# Editing a minibinder against a TetR/AcrR family regulator

The target is a TetR/AcrR family transcriptional regulator from Alphaproteobacteria.

Target sequence: MTRPKQSSGNAAKPDEAAPGPRRTLTRDDWVAAARKVLEKRGIAEVKIDRLARQLKVTRGSFYFHFSSLKDLHNDLLEEWRRSNCAPFQAMRDLEVVDGVQFFSDIVHVWVDEKPFSPKLDLAVRDWARTSRELDREVTAIDELRIALLVRSFDAMGYGPAESIVRARITYFHQIGQYALSFKEDPMIRKCYQPLFGDVLLGPLAKSP

Starting binder sequence: GRREELEMREIPIRFRMMFLIPNIEWLREEIAEREAAGEDGEDLRFLRRVLRKARRRLRELRRLRREVRRALAAL

This is the structural model for those sequences.
Amino acid sequence: MTRPKQSSGNAAKPDEAAPGPRRTLTRDDWVAAARKVLEKRGIAEVKIDRLARQLKVTRGSFYFHFSSLKDLHNDLLEEWRRSNCAPFQAMRDLEVVDGVQFFSDIVHVWVDEKPFSPKLDLAVRDWARTSRELDREVTAIDELRIALLVRSFDAMGYGPAESIVRARITYFHQIGQYALSFKEDPMIRKCYQPLFGDVLLGPLAKSP
Amino acid sequence: GRREELEMREIPIRFRMMFLIPNIEWLREEIAEREAAGEDGEDLRFLRRVLRKARRRLRELRRLRREVRRALAAL
Repeated sequence: MTRPKQSSGNAAKPDEAAPGPRRTLTRDDWVAAARKVLEKRGIAEVKIDRLARQLKVTRGSFYFHFSSLKDLHNDLLEEWRRSNCAPFQAMRDLEVVDGVQFFSDIVHVWVDEKPFSPKLDLAVRDWARTSRELDREVTAIDELRIALLVRSFDAMGYGPAESIVRARITYFHQIGQYALSFKEDPMIRKCYQPLFGDVLLGPLAKSP
Repeated sequence: GRREELEMREIPIRFRMMFLIPNIEWLREEIAEREAAGEDGEDLRFLRRVLRKARRRLRELRRLRREVRRALAAL
């Protein structure tokens, strides 16, 4: 028996060292660990050695599940596409029957956070600063999200320019809620939410 | 025409109610949880004041909406 311990990271199977049960890592375990690092520290800190230390395994264990760091990056982007992009993409071809309801449907993707993740969205936006292909995806989803909001205000009867401005204010406010990291008591934030509608639309129209 | 003008007036009312109604439900639940936990302090008094104001606002929005809908029905 030559090996001290286990051949962690060796390909064929987890081994051997014969102690009590060891947690066998899955591909999803690596992706989850990488996502936490991505969200907290950015893509540059998503490194095989860092993840191996955090998961208490060897660098070789990574290569059992992934052919490269880029392979892991692609899994992270697929999570972002599924959770943060697909809900809006599913709305692209819907007919707007009721602008107020359509607005509500859009906003609920963000505020329900099921599956949308604000931290993942910001991390991918930062990552896109060093990837031209990813920048095009982030730009496209930003344009779609704003276009959906424009359609809701247009269906409410606002003119084209006014719909664009109201949509941008809504979206920029949403991004700012996640990006600024300022601490606000969640109770206070909930109490302010109805005022957003008042400010965004302005005074109610007077009777003729 | 007149119908379209009245329909446009209902939109901002419904938009405000869309934020306000879920907020009132959240306030009722939050207050109930804190009362059940025995809380009795300035935070709970603040929530109660906010809930009272929100309920008054919802009544006013409902009144305004009824006026618009009555005018629509008269066309």

All structures and binding outcomes here are computed predictions, not measurements.

## Trial 1

Is E to A at binder position 5 an improvement or a regression?

Neither; it is predicted to bind on par with the starting design, which remains the reference. This position in the first helix makes no lasting target contact with either side chain. The binder's M8 loses contact with target G157, at no evident cost.

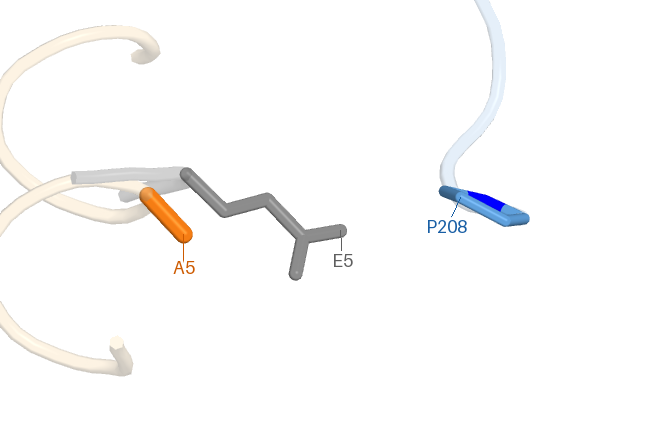
E to A at position 5, with the old side chain gray, the new one orange and target P208 blue. Dashes in these pictures mark polar contacts in a single prediction; only those that persist from model to model count as bonds in the text.

## Trial 2

How would L to V at position 20 change the interaction?

It is predicted to change little. In the first helix, L20 rests against target P194, which the shorter valine only grazes. Close packing here seems dispensable.

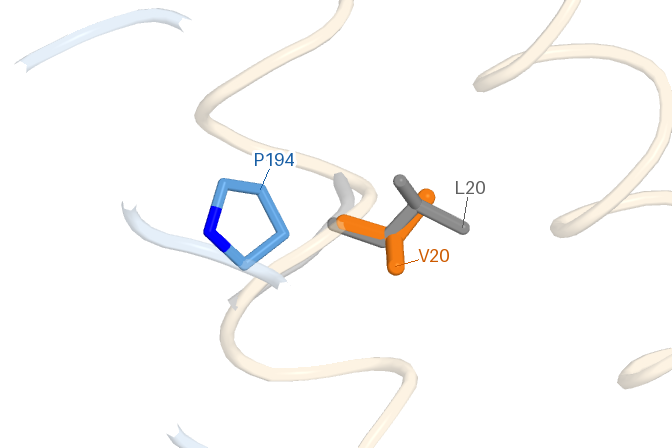
L to V at position 20, with target P194.

## Trial 3

Does the binder bind better with N to V at position 23 and V to M at position 50?

No, predicted binding is about the same. In the first helix, V23 gives up asparagine's hydrogen bond to the target's K190 backbone, keeps contact with P194 and adds Q193. In the second helix, M50 meets target C191, as valine does. Neither edit is kept.

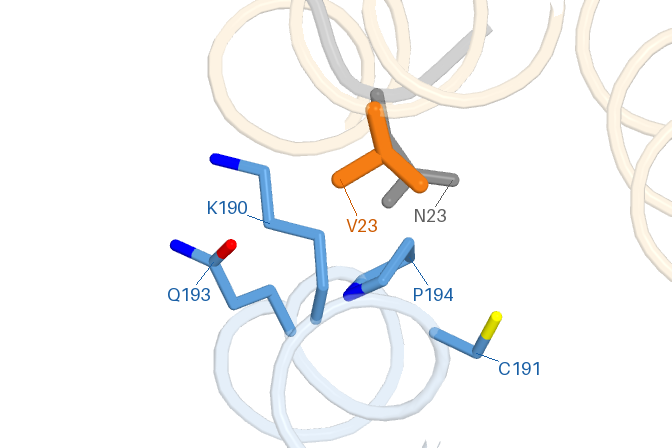
N to V at position 23, with target K190, C191, Q193 and P194.

## Trial 4

Do F to H at position 15 and L to M at position 64 help or hurt?

Together they hurt predicted binding. F15, in the first helix, sits among target F103, M156, G197, L200 and L201. Histidine loses G197 and L200 while picking up V100 and F153. In the second helix, M64 makes fuller contact with target L204 than leucine does. A polar ring in a hydrophobic pocket may be the cost, but the two edits are not separated.

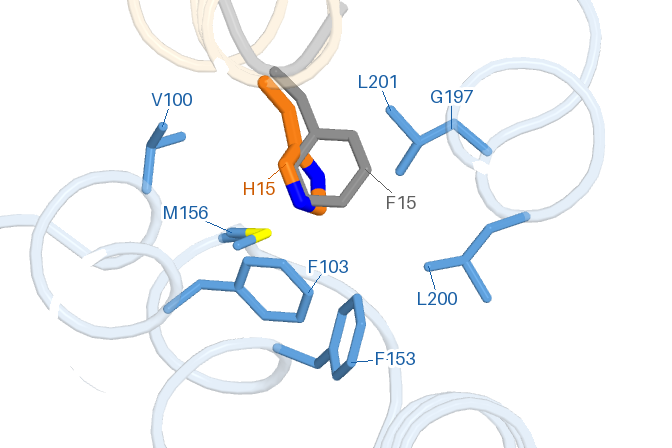
F to H at position 15, with target residues including F103, M156, G197 and L200.

## Trial 5

Should the variant with V to H at position 50 bind worse than the reference?

No, it is predicted to bind better, and it becomes the reference. Valine touches only target C191. Histidine keeps that contact, hydrogen bonds to the C191 backbone and reaches Y192, while the binder's F19 gains contact with target P194. The larger side chain plausibly covers this patch more fully.

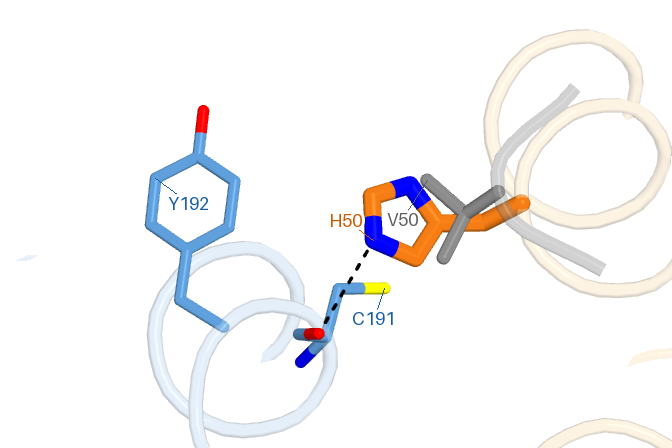
V to H at position 50, with target C191 and Y192.

## Trial 6

Is R to Y at position 14 an improvement or a regression?

It is a predicted regression. R14, in the first helix, forms a salt bridge with target D98 and lies against V100. Tyrosine touches both and hydrogen bonds to D98, but carries no charge. Although the binder gains some contacts nearby, they apparently cannot replace the charge pair.

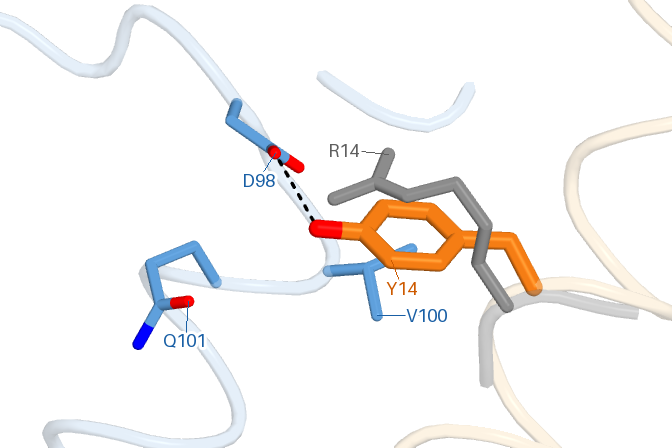
R to Y at position 14, with target D98, V100 and Q101.

## Trial 7

How would L to V at position 20 change the interaction now that the binder carries H50?

Again, little change is predicted. Valine only brushes target P194, and the binder's M8 and I11 lose contact with target M156 and V100, respectively. The reference keeps L20.

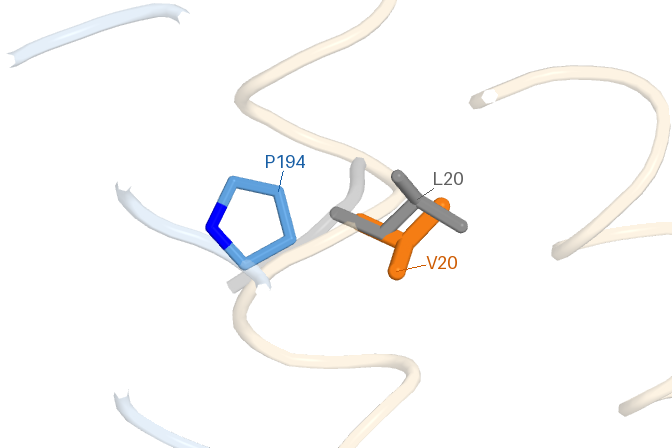
L to V at position 20, with target P194.

## Trial 8

Does the binder bind better with F to D at position 15?

No, it is predicted to bind far worse. The variant cannot be placed reliably on the target, so its contacts are unknown. Aspartate is short and charged, and probably ill suited to the hydrophobic pocket that phenylalanine fills.

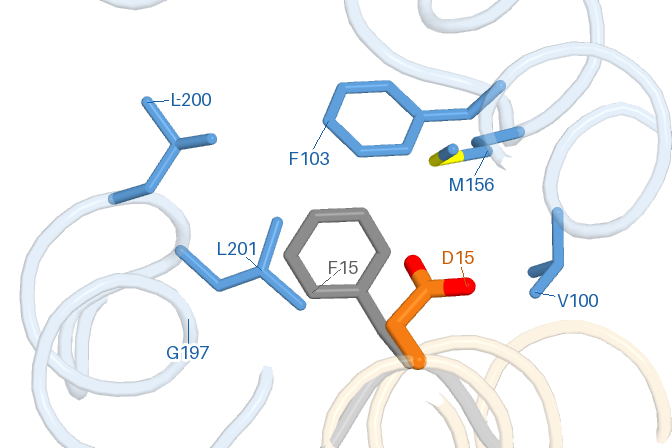
F to D at position 15, laid onto the reference's pose, with target residues including F103, M156, L200 and L201.

## Trial 9

Do M to Q at position 8 and R to Y at position 9 help or hurt?

They help predicted binding, and both first-helix edits enter the reference. Q8 trades methionine's packing against target M156 and G157 for a hydrogen bond to the M156 backbone. R9 has no stable partner in the outgoing reference, whereas Y9 lies along the target loop at A205, S207 and P208 and hydrogen bonds to the A205 backbone. Either edit, or both, could account for the gain.

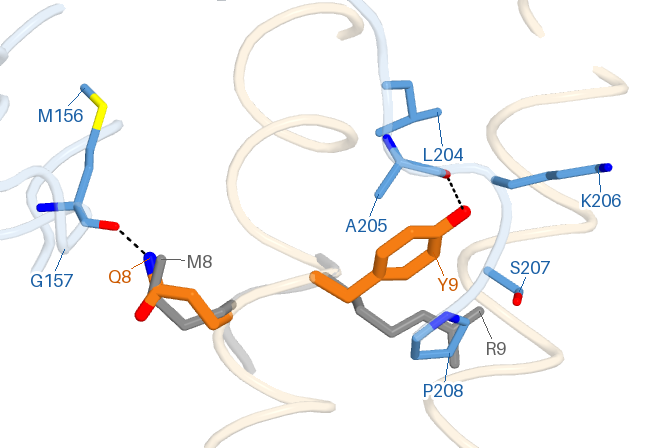
M to Q at position 8 and R to Y at position 9, with target residues including M156, A205, S207 and P208.

## Trial 10

Should the variant with D to A at position 43 and L to D at position 61 bind worse than the reference?

Yes, far worse, by prediction. Both positions lie in the second helix. A43 touches target M187 just as aspartate does, and D61 loses only a glancing contact with target L204. These direct changes hardly explain the drop. However, the binder's Y9 and R16 lose hydrogen bonds to the target backbone, so a charge at position 61 may disturb how the helices pack together. Neither edit is tested alone.

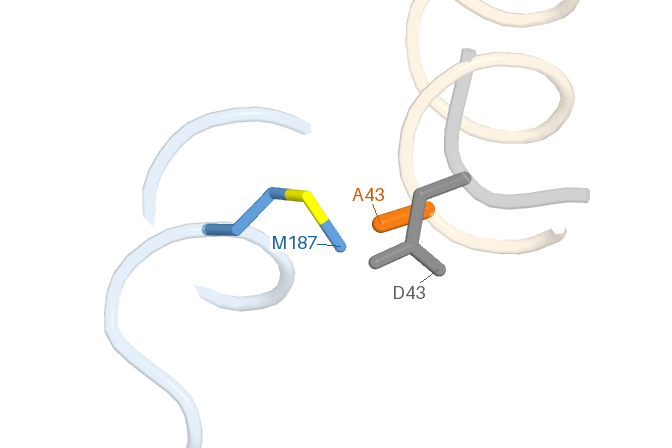
D to A at position 43, with target M187.

## Trial 11

Is F to Q at position 15 an improvement or a regression?

It is a large predicted regression. Glutamine keeps target M156 and L201 and hydrogen bonds to Y158, but loses F103, G197 and L200. The binder's F19 also loses target P194 and F196. The new hydrogen bond seems a poor exchange for that packing.

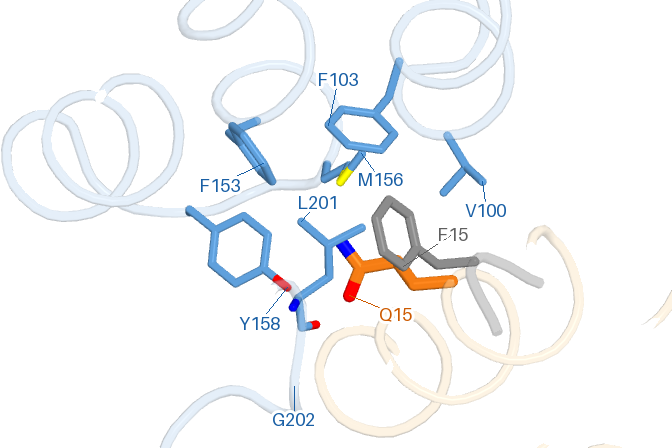
F to Q at position 15, with target residues including F103, M156, Y158 and L201.

## Trial 12

How would R to E at position 14 and F to M at position 15 change the interaction?

They are predicted to weaken it greatly. E14 replaces the salt bridge with a negative charge beside the target's equally negative D98. M15 stays hydrophobic and gains target V100, but loses G197 and L200. Repulsion and poorer pocket filling could both contribute.

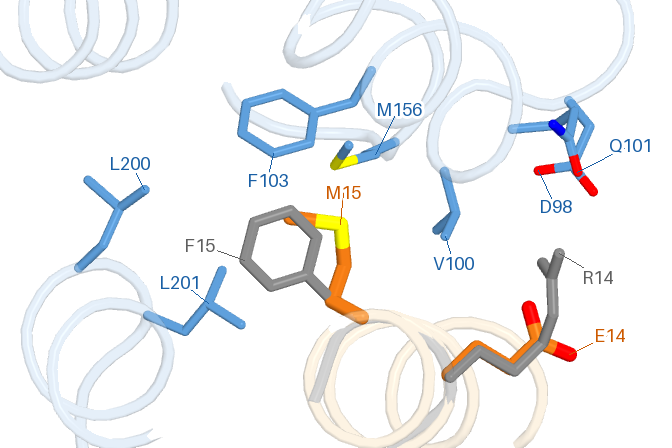
R to E at position 14 and F to M at position 15, with target residues including D98, V100, F103 and L200.

## Trial 13

Does the binder bind better with P to E at position 12?

Yes, predicted binding improves, and this variant becomes the reference. Proline touches target L204, while glutamate lies against Y158 and L201 and hydrogen bonds to Y158. The binder's R16 and V68 also gain contacts with target L201 and P208, respectively. The benefit may come from these contacts, from relieving the first helix of a proline, or both.

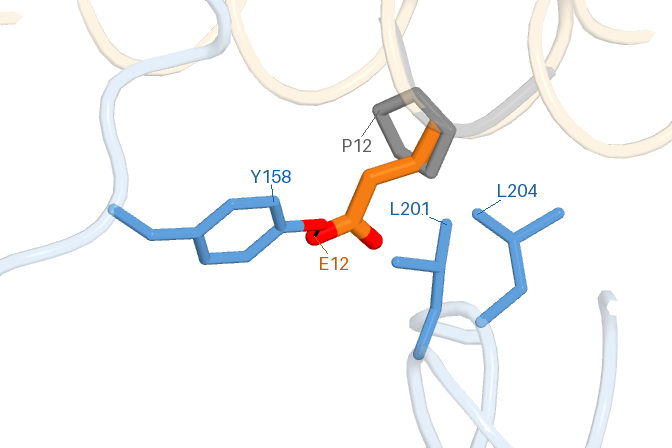
P to E at position 12, with target Y158, L201 and L204.

## Trial 14

Does H to M at position 50 help or hurt?

Neither, according to the prediction, so H50 stays. Both side chains touch target C191 and Y192, and histidine's backbone hydrogen bond is absent from the current reference. Reaching Y192 may therefore matter more than that bond. This fits trial 3, where M50 misses Y192 and the paired edits bring no gain.

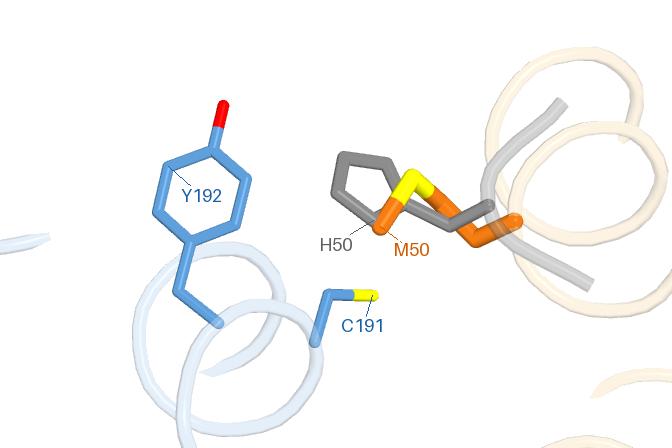
H to M at position 50, with target C191 and Y192.

## Trial 15

Should the variant with R to H at position 57 bind worse than the reference?

No, it is expected to bind about the same, and R57 stays. This second-helix arginine forms a salt bridge with target D198, which histidine scarcely reaches. The binder's R16 also pairs with D198, which may make R57's bridge expendable.

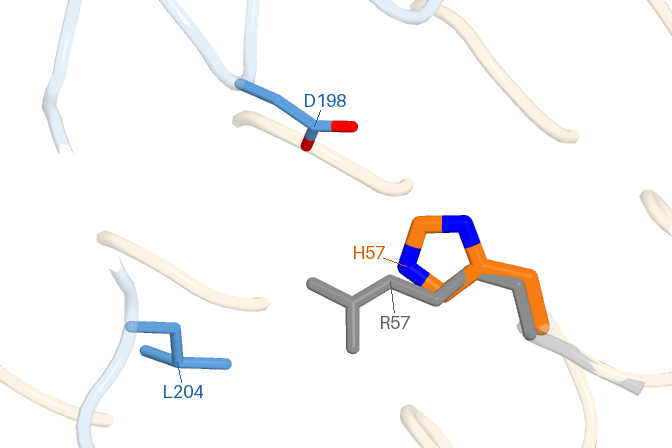
R to H at position 57, with target D198 and L204.

## Which design is best overall?

The design from trial 13 is predicted to bind far better than the start, with a confidently modelled interface. It carries M to Q at position 8, R to Y at position 9, P to E at position 12 and V to H at position 50.

Final binder sequence: GRREELEQYEIEIRFRMMFLIPNIEWLREEIAEREAAGEDGEDLRFLRRHLRKARRRLRELRRLRREVRRALAAL

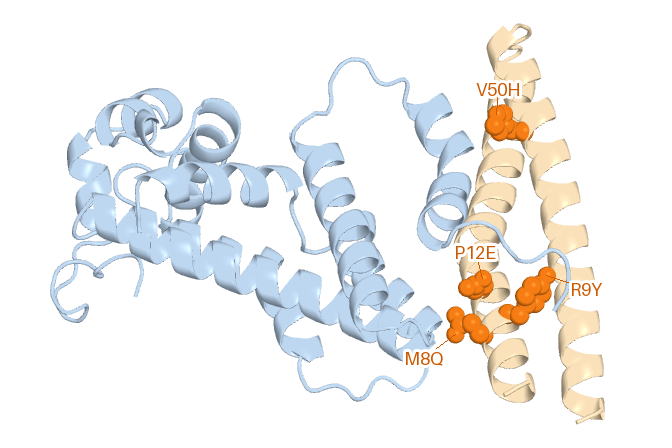
The final complex, with the target pale blue, the binder pale orange and side chains that differ from the start as orange spheres.

## What does this target want from a binder?

The predictions favor a hydrophobic aromatic anchor at binder position 15, filling the pocket around target F103, M156, L200 and L201. Beside it, they favor a positive charge at position 14 facing target D98, and glutamate over proline at position 12, reaching target Y158. Binder Q8 and Y9 are favored as a pair that hydrogen bonds to target loop backbones. Position 50 suits a side chain that spans target C191 and Y192, whether histidine or methionine.

Binder R16, M18, F19 and W26 also line the modelled interface but are never edited, while positions 5, 20 and 57 tolerate the edits tried. The predictions disfavor polar or charged residues at position 15, losing the positive charge at position 14, and combining alanine at position 43 with aspartate at position 61.